# Fitting a minibinder to a DUF4031 domain-containing protein

The site considered here, on a DUF4031 domain-containing protein from Actinomycetota, poses a problem of mixed chemistry. An arginine-rich helical stretch lies beside loops bearing aromatic rings and beside strands that present a histidine and an aspartate. An 87-residue helical minibinder must accommodate all three at once.

Target sequence: MAVYVDNAFAVGNWGRWTGGGHLQADTPEELHEFAGRIGLRREWFQAKPGRPENDHYDLTRKGRERALELGAVDEDRAAGARRRRVIRQDRQTRGATAQADCW

Starting binder: IKELEAIIKSVLEEFVKDADEAKAKLGGDKKKLRKEFEKIHKKAYKKMKKKFDEYIEKNGGKEADVVMDLLEMFKDDMRNFLNDKLQ

The predicted pose of the binder on its target:
Amino acid sequence: MAVYVDNAFAVGNWGRWTGGGHLQADTPEELHEFAGRIGLRREWFQAKPGRPENDHYDLTRKGRERALELGAVDEDRAAGARRRRVIRQDRQTRGATAQADCW
Amino acid sequence: IKELEAIIKSVLEEFVKDADEAKAKLGGDKKKLRKEFEKIHKKAYKKMKKKFDEYIEKNGGKEADVVMDLLEMFKDDMRNFLNDKLQ
């Protein structure tokens, strides 16, 4: 199973967020465990009801560096969007329950 | 994908500049600042959407859903940035 970090904040000046990105994972358990390992608080989690493939944490540059150091898969924005597309299509094909809190 | 990143950079530079200017002028009045930030967010979103739509058309509609996914994620990112600056 894998954890992913993108480069969402590499373009432009995001203040203290500059150079950071989004943190996502294959499962909610992996996401929250990994987030805790790099010092994120659970209340920073952004749940996206109806689009659970978009659930994520936002990372500062330091947070992104820590994630990569601990083995997160580095992806650019387009790669991330394509990965989310596959998840969304699989859910629609199987008619699976799309519930962010069904961990 | 270089062209899309250039669009993002251009819109973001203007967005951040507008937000910083608004904060400098209105920072003592959160109600006025919030209203101005809503205008700035709407302006930036409309500009980015227009340019992303043009990009999709230029590329024959390929991966329109991927580009729109990015637009929606970015819309939320801009809103979060403004909310943080409003604090």

All structures and changes in binding are computed, and none is measured in the laboratory. Each variant is compared with the parent sequence, the best design up to that point, and every substitution is in the binder.

## 1. p.Asp76Glu

The p.Asp76Glu change is predicted to be neutral for binding. Asp76, on binder helix 3, forms a salt bridge with target Lys48. Glutamate, one methylene longer, keeps both the charge and the bridge. The parent sequence stays.

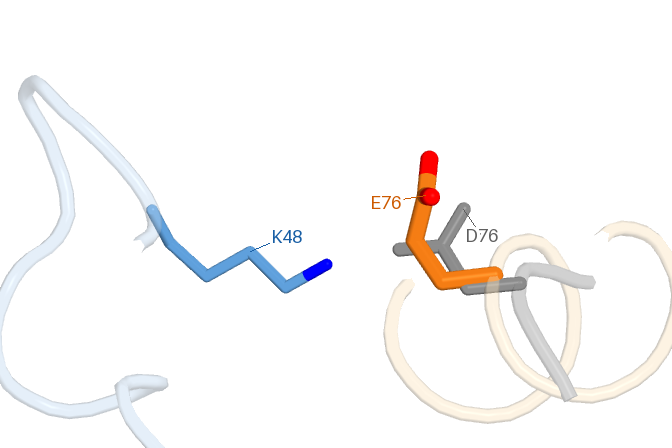
p.Asp76Glu beside target Lys48, with the old side chain gray, the new one orange and the target blue. Throughout, dashed lines are the polar contacts of just the one model drawn; a bond that most other predictions lack is treated as absent in the text.

## 2. p.Lys9Phe + p.Asp77Lys

Two changes are made: p.Lys9Phe + p.Asp77Lys. The predicted outcome is a steep decline in binding. In the parent sequence, Lys9 on helix 1 rests against target Val11, while Asp77 on helix 3 contacts target Phe9 and Trp14 and hydrogen-bonds to His22. The variant cannot be placed reliably on the target, and neither substitution can be blamed alone. Both are dropped.

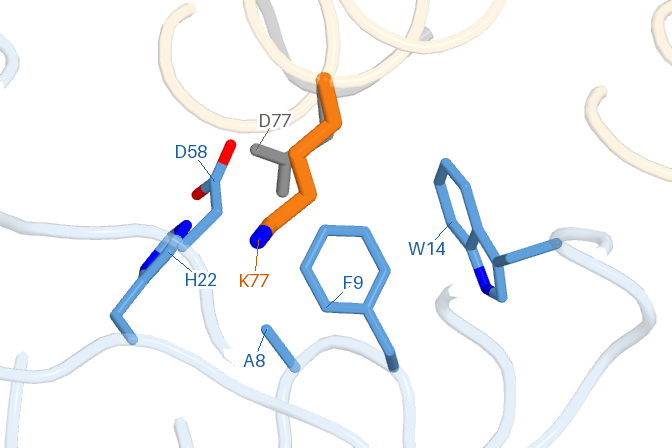
p.Asp77Lys among target Ala8, Phe9, Trp14, His22 and Asp58.

## 3. p.Glu63Arg + p.Asp65Pro

In silico, the affinity of p.Glu63Arg + p.Asp65Pro falls below that of the parent sequence, which is retained. Binder Glu63, in a loop, pairs with target Arg82 and Arg85, and Asp65 on binder helix 3 also pairs with Arg85. No dependable complex emerges, but charge reversal, lost salt bridges and proline's backbone constraints could all contribute.

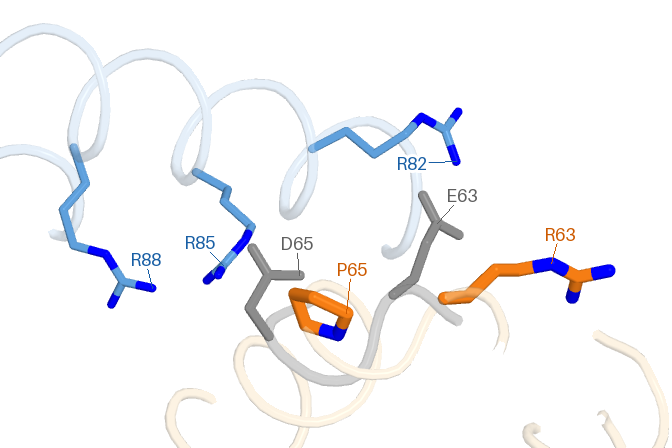
p.Glu63Arg + p.Asp65Pro with target Arg82, Arg85 and Arg88.

## 4. p.Ile1Thr + p.Asp77Tyr

The pair p.Ile1Thr + p.Asp77Tyr is expected to weaken the complex greatly and is discarded. The binder's terminal Ile1 originally touches target Ala78. A bulky ring at position 77 may crowd target His22, though the new arrangement is uncertain and the two effects cannot be separated.

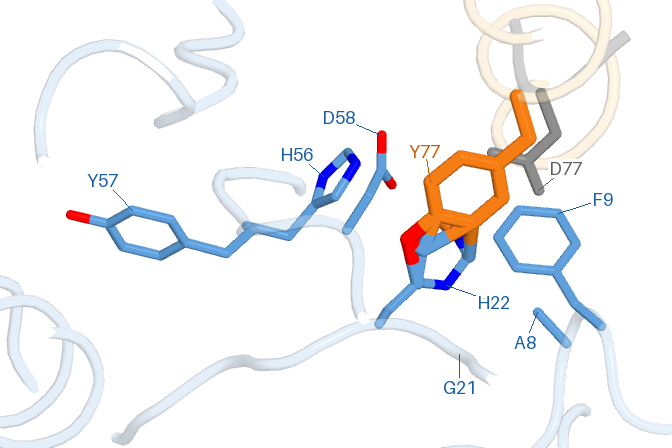
p.Asp77Tyr with target residues including Phe9, His22, His56 and Asp58.

## 5. p.Glu72Asp

By prediction, p.Glu72Asp is probably a neutral change. Glu72 on binder helix 3 only grazes target Arg51, whereas aspartate forms a salt bridge with it. An ion pair may gain little when water competes for both partners. The substitution is not kept.

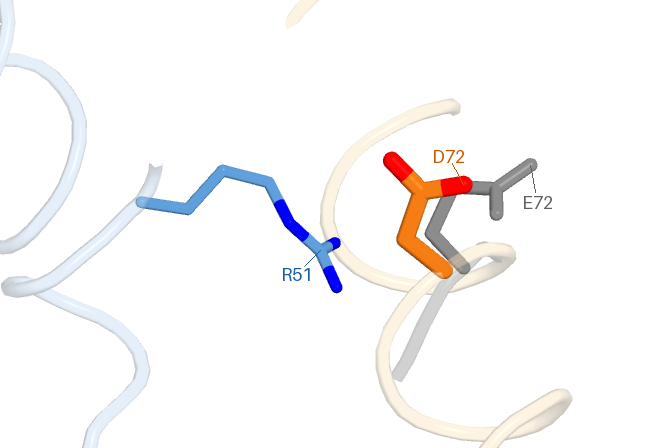
p.Glu72Asp next to target Arg51.

## 6. p.Asp77His

For the p.Asp77His variant, predicted affinity declines sharply. Binder Asp77 lies near target Asp58, so removing its charge might seem to relieve repulsion. This single substitution suggests that the carboxylate is worth more than any such relief, although histidine's own contacts are unresolved. Aspartate stays.

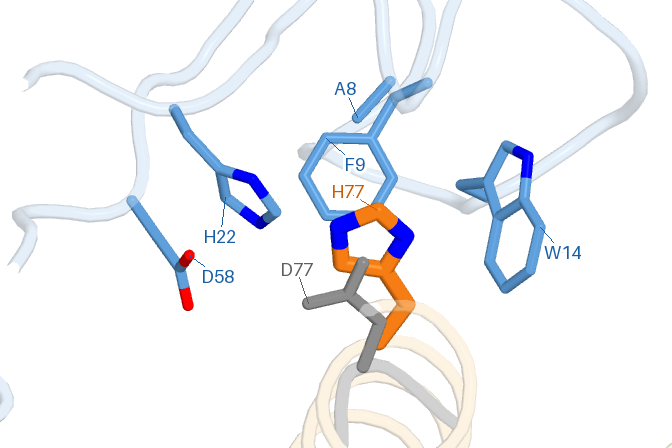
p.Asp77His amid target Ala8, Phe9, Trp14, His22 and Asp58.

## 7. p.Asn80Tyr

The p.Asn80Tyr change is computed to be neutral and is set aside. On binder helix 3, a hydrogen bond to target Gln46 gives way to packing against the same residue, and binder Asp76 gains a salt bridge with target Arg51. Gains and losses apparently balance.

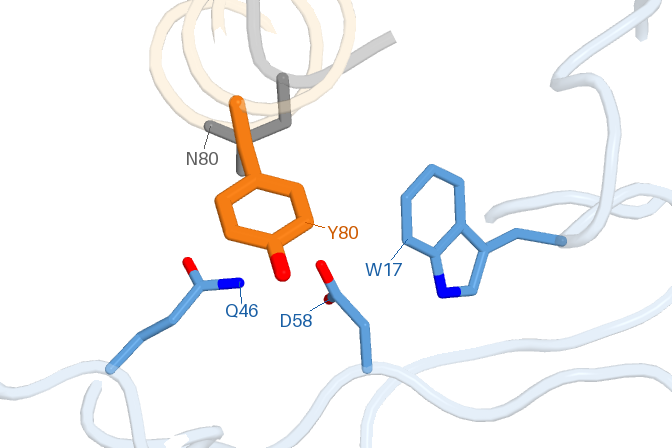
p.Asn80Tyr with target Trp17, Gln46 and Asp58.

## 8. p.Lys9Trp + p.Asp77Ile

The binder receives p.Lys9Trp + p.Asp77Ile. The modelled outcome is a large decline in binding, and the pair is rejected. Hydrophobic side chains replace the charged ones facing target Val11 and His22. No trustworthy geometry results, but isoleucine's side chain cannot reproduce the hydrogen bond to His22. Tryptophan's share is unknown.

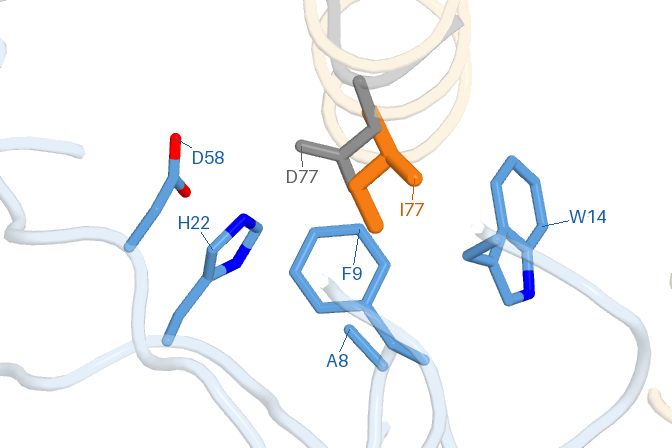
p.Asp77Ile near target Ala8, Phe9, Trp14, His22 and Asp58.

## 9. p.Asp69Tyr

In silico, p.Asp69Tyr has lower affinity than the parent sequence and is dropped. Asp69 on binder helix 3 sits against target Ala81 and bridges to Arg84 and Arg88. Tyrosine's placement is uncertain, but an uncharged ring cannot make those ion pairs, which probably explains the loss.

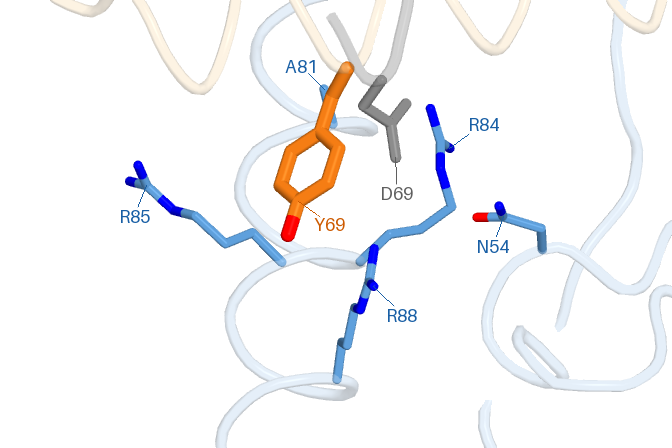
p.Asp69Tyr with target Asn54, Ala81, Arg84, Arg85 and Arg88.

## 10. p.Asp77Leu

The substitution p.Asp77Leu is expected to weaken the complex severely. Leucine branches much as aspartate does but offers target His22 no polar partner. The bound structure is in doubt, yet shape alone seems insufficient here. The parent sequence is unchanged.

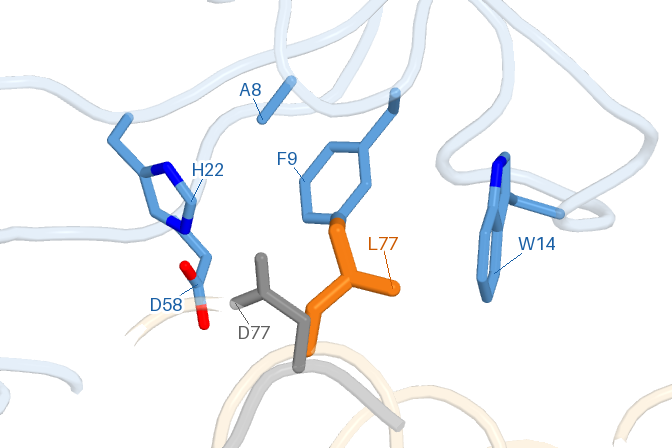
p.Asp77Leu beside target Ala8, Phe9, Trp14, His22 and Asp58.

## 11. p.Leu12Asn

Prediction marks p.Leu12Asn as probably a better binder. Leu12 on binder helix 1 leans on target Trp14. Asparagine keeps that contact, adds target Gly12 and hydrogen-bonds to the backbone of Asn13, so its amide likely suits this loop's main chain. Binder Asn80 also gains a hydrogen bond to target Asp58, and binder Phe81 meets target Gly15. This variant becomes the parent sequence.

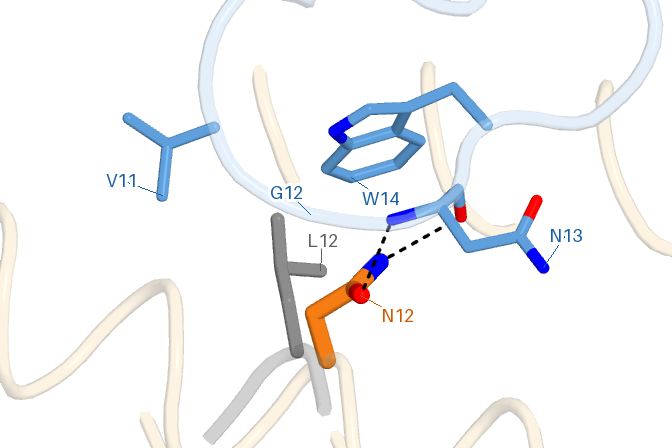
p.Leu12Asn along target Val11, Gly12, Asn13 and Trp14.

## 12. p.Asp69Trp

For p.Asp69Trp, computed affinity drops steeply. The indole lies against target Arg85 and Arg88, but aspartate's salt bridges vanish. Binder Asp65 also loses its bridge to target Arg88, and binder Ile1 and Ile8 lose their packing. As with tyrosine, a ring seems a poor exchange for charge, and Asp69 is retained.

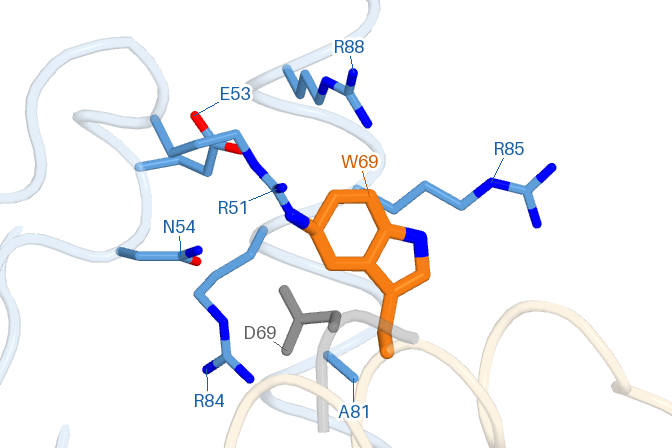
p.Asp69Trp with target residues including Ala81, Arg84, Arg85 and Arg88.

## 13. p.Phe74Lys

The p.Phe74Lys change leaves predicted binding about the same and is not adopted. Phe74 on binder helix 3 contacts target Trp14 and Arg77. Lysine keeps the Trp14 contact and hydrogen-bonds to the backbone of target Ala8. Binder positions 74 and 8 both lose their packing against target Arg77, perhaps offsetting the new bond.

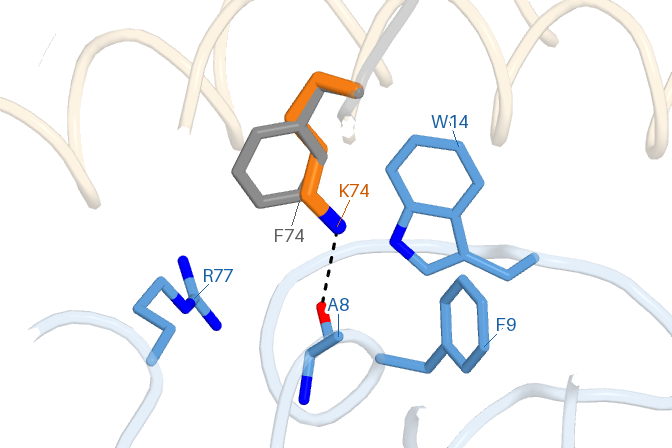
p.Phe74Lys among target Ala8, Phe9, Trp14 and Arg77.

## 14. p.Ile8Glu

A change is made on binder helix 1: p.Ile8Glu. The predicted outcome is an improvement in binding. Isoleucine merely lies against target Arg77, whereas glutamate forms a salt bridge, taking over from binder Glu5 and perhaps better placed for it. Binder Val66 gains contact with target Ala81, while binder Asn12 and Phe81 lose target Trp14 and Gly15, respectively. Glu8 joins Asn12 in the parent sequence.

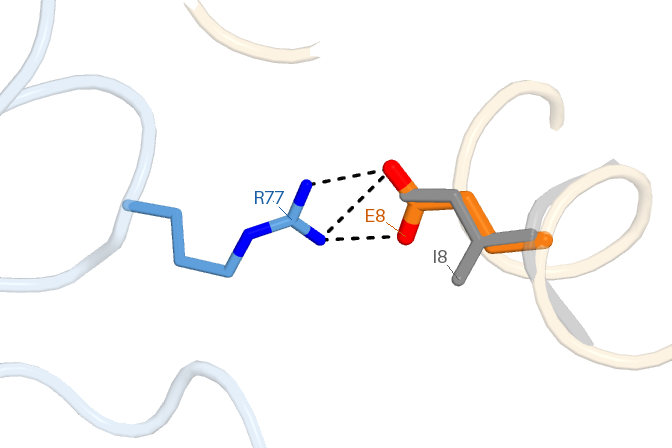
p.Ile8Glu next to target Arg77.

## 15. p.Asp77Ile

In silico, p.Asp77Ile alone has far lower affinity than the parent sequence and is rejected. Isoleucine keeps target Phe9 and Trp14 and adds Trp17, but forfeits the His22 hydrogen bond. Other binder residues gain contacts with both tryptophans, while binder Val16 loses target Asn13 and binder Asp69 loses its bridge to target Arg88. Extra packing apparently cannot replace the polar interactions.

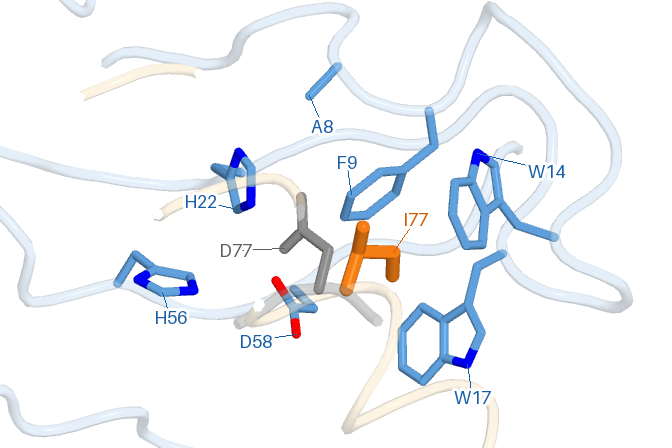
p.Asp77Ile with target residues including Phe9, Trp14, Trp17 and His22.

## 16. p.Phe74Arg

The substitution p.Phe74Arg is expected to strengthen the complex and is carried forward. Like lysine, arginine retains target Trp14 and bonds to the Ala8 backbone, here despite the nearby positive charge of target Arg77. Binder Met73 and Phe81 gain contacts with target His56 and Gly15, respectively. The guanidinium group may fit better than lysine's amine, or binder Glu8, absent from the lysine variant, may temper the repulsion.

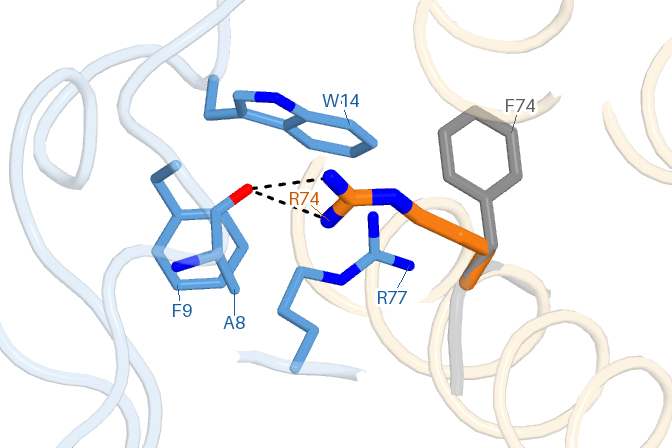
p.Phe74Arg amid target Ala8, Phe9, Trp14 and Arg77.

## 17. p.Ile1Met + p.Lys9Leu

As modelled, p.Ile1Met + p.Lys9Leu is probably a better binder, and both substitutions are kept. Binder position 1 stays marginal, brushing target Arg77 instead of Ala78. Leucine, like lysine, rests on target Val11 and may match that nonpolar side chain better. The contacts change too little to explain the gain, and neither substitution is tested alone.

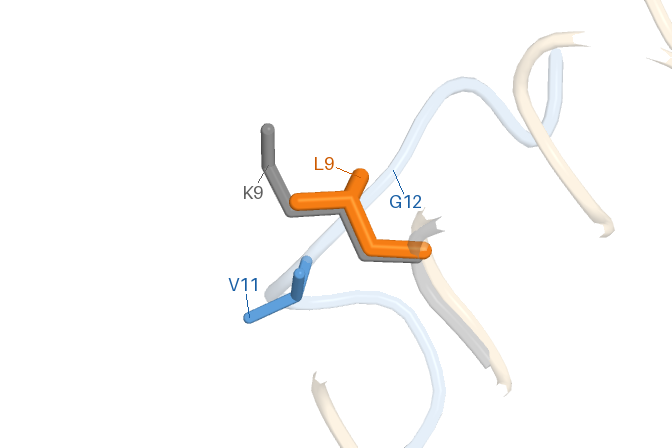
p.Lys9Leu beside target Val11 and Gly12.

## What the target asks of a binder

The best design carries p.Ile1Met + p.Ile8Glu + p.Lys9Leu + p.Leu12Asn + p.Phe74Arg. It is predicted to bind far better than the starting sequence, through a confidently modelled interface.

Final binder: MKELEAIELSVNEEFVKDADEAKAKLGGDKKKLRKEFEKIHKKAYKKMKKKFDEYIEKNGGKEADVVMDLLEMRKDDMRNFLNDKLQ

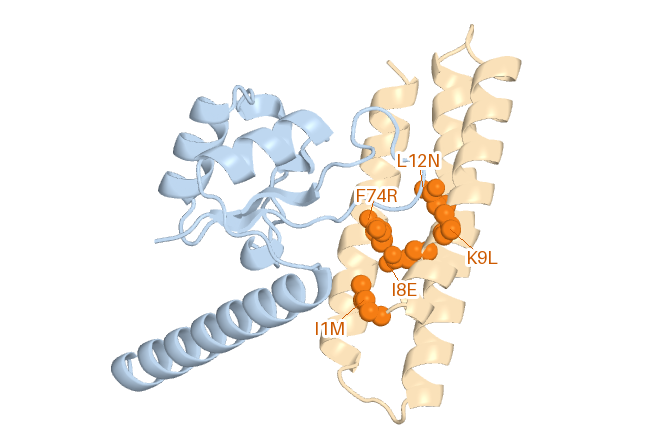
The final complex, with the target pale blue, the binder pale orange and side chains that differ from the start as orange spheres.

Binder helix 3 carries most of the interface. The predictions favor aspartate at position 77, facing target His22, and acids at 63, 65 and 69, facing the target's helical arginines. They favor arginine at 74, in the presence of binder Glu8, to reach the backbone of target Ala8. Binder Val66, Leu70, Met73 and Phe81 supply nonpolar packing, although no variant tests them.

On helix 1, the predictions favor glutamate at 8 for target Arg77 and asparagine at 12 for the backbone of target Asn13. Leucine at 9 is supported only together with methionine at 1. Binder positions 72, 76 and 80 tolerate the substitutions tried, without benefit. The changes to avoid are aromatic rings at 69, the combination of arginine at 63 with proline at 65, and basic, aromatic or aliphatic replacements for Asp77.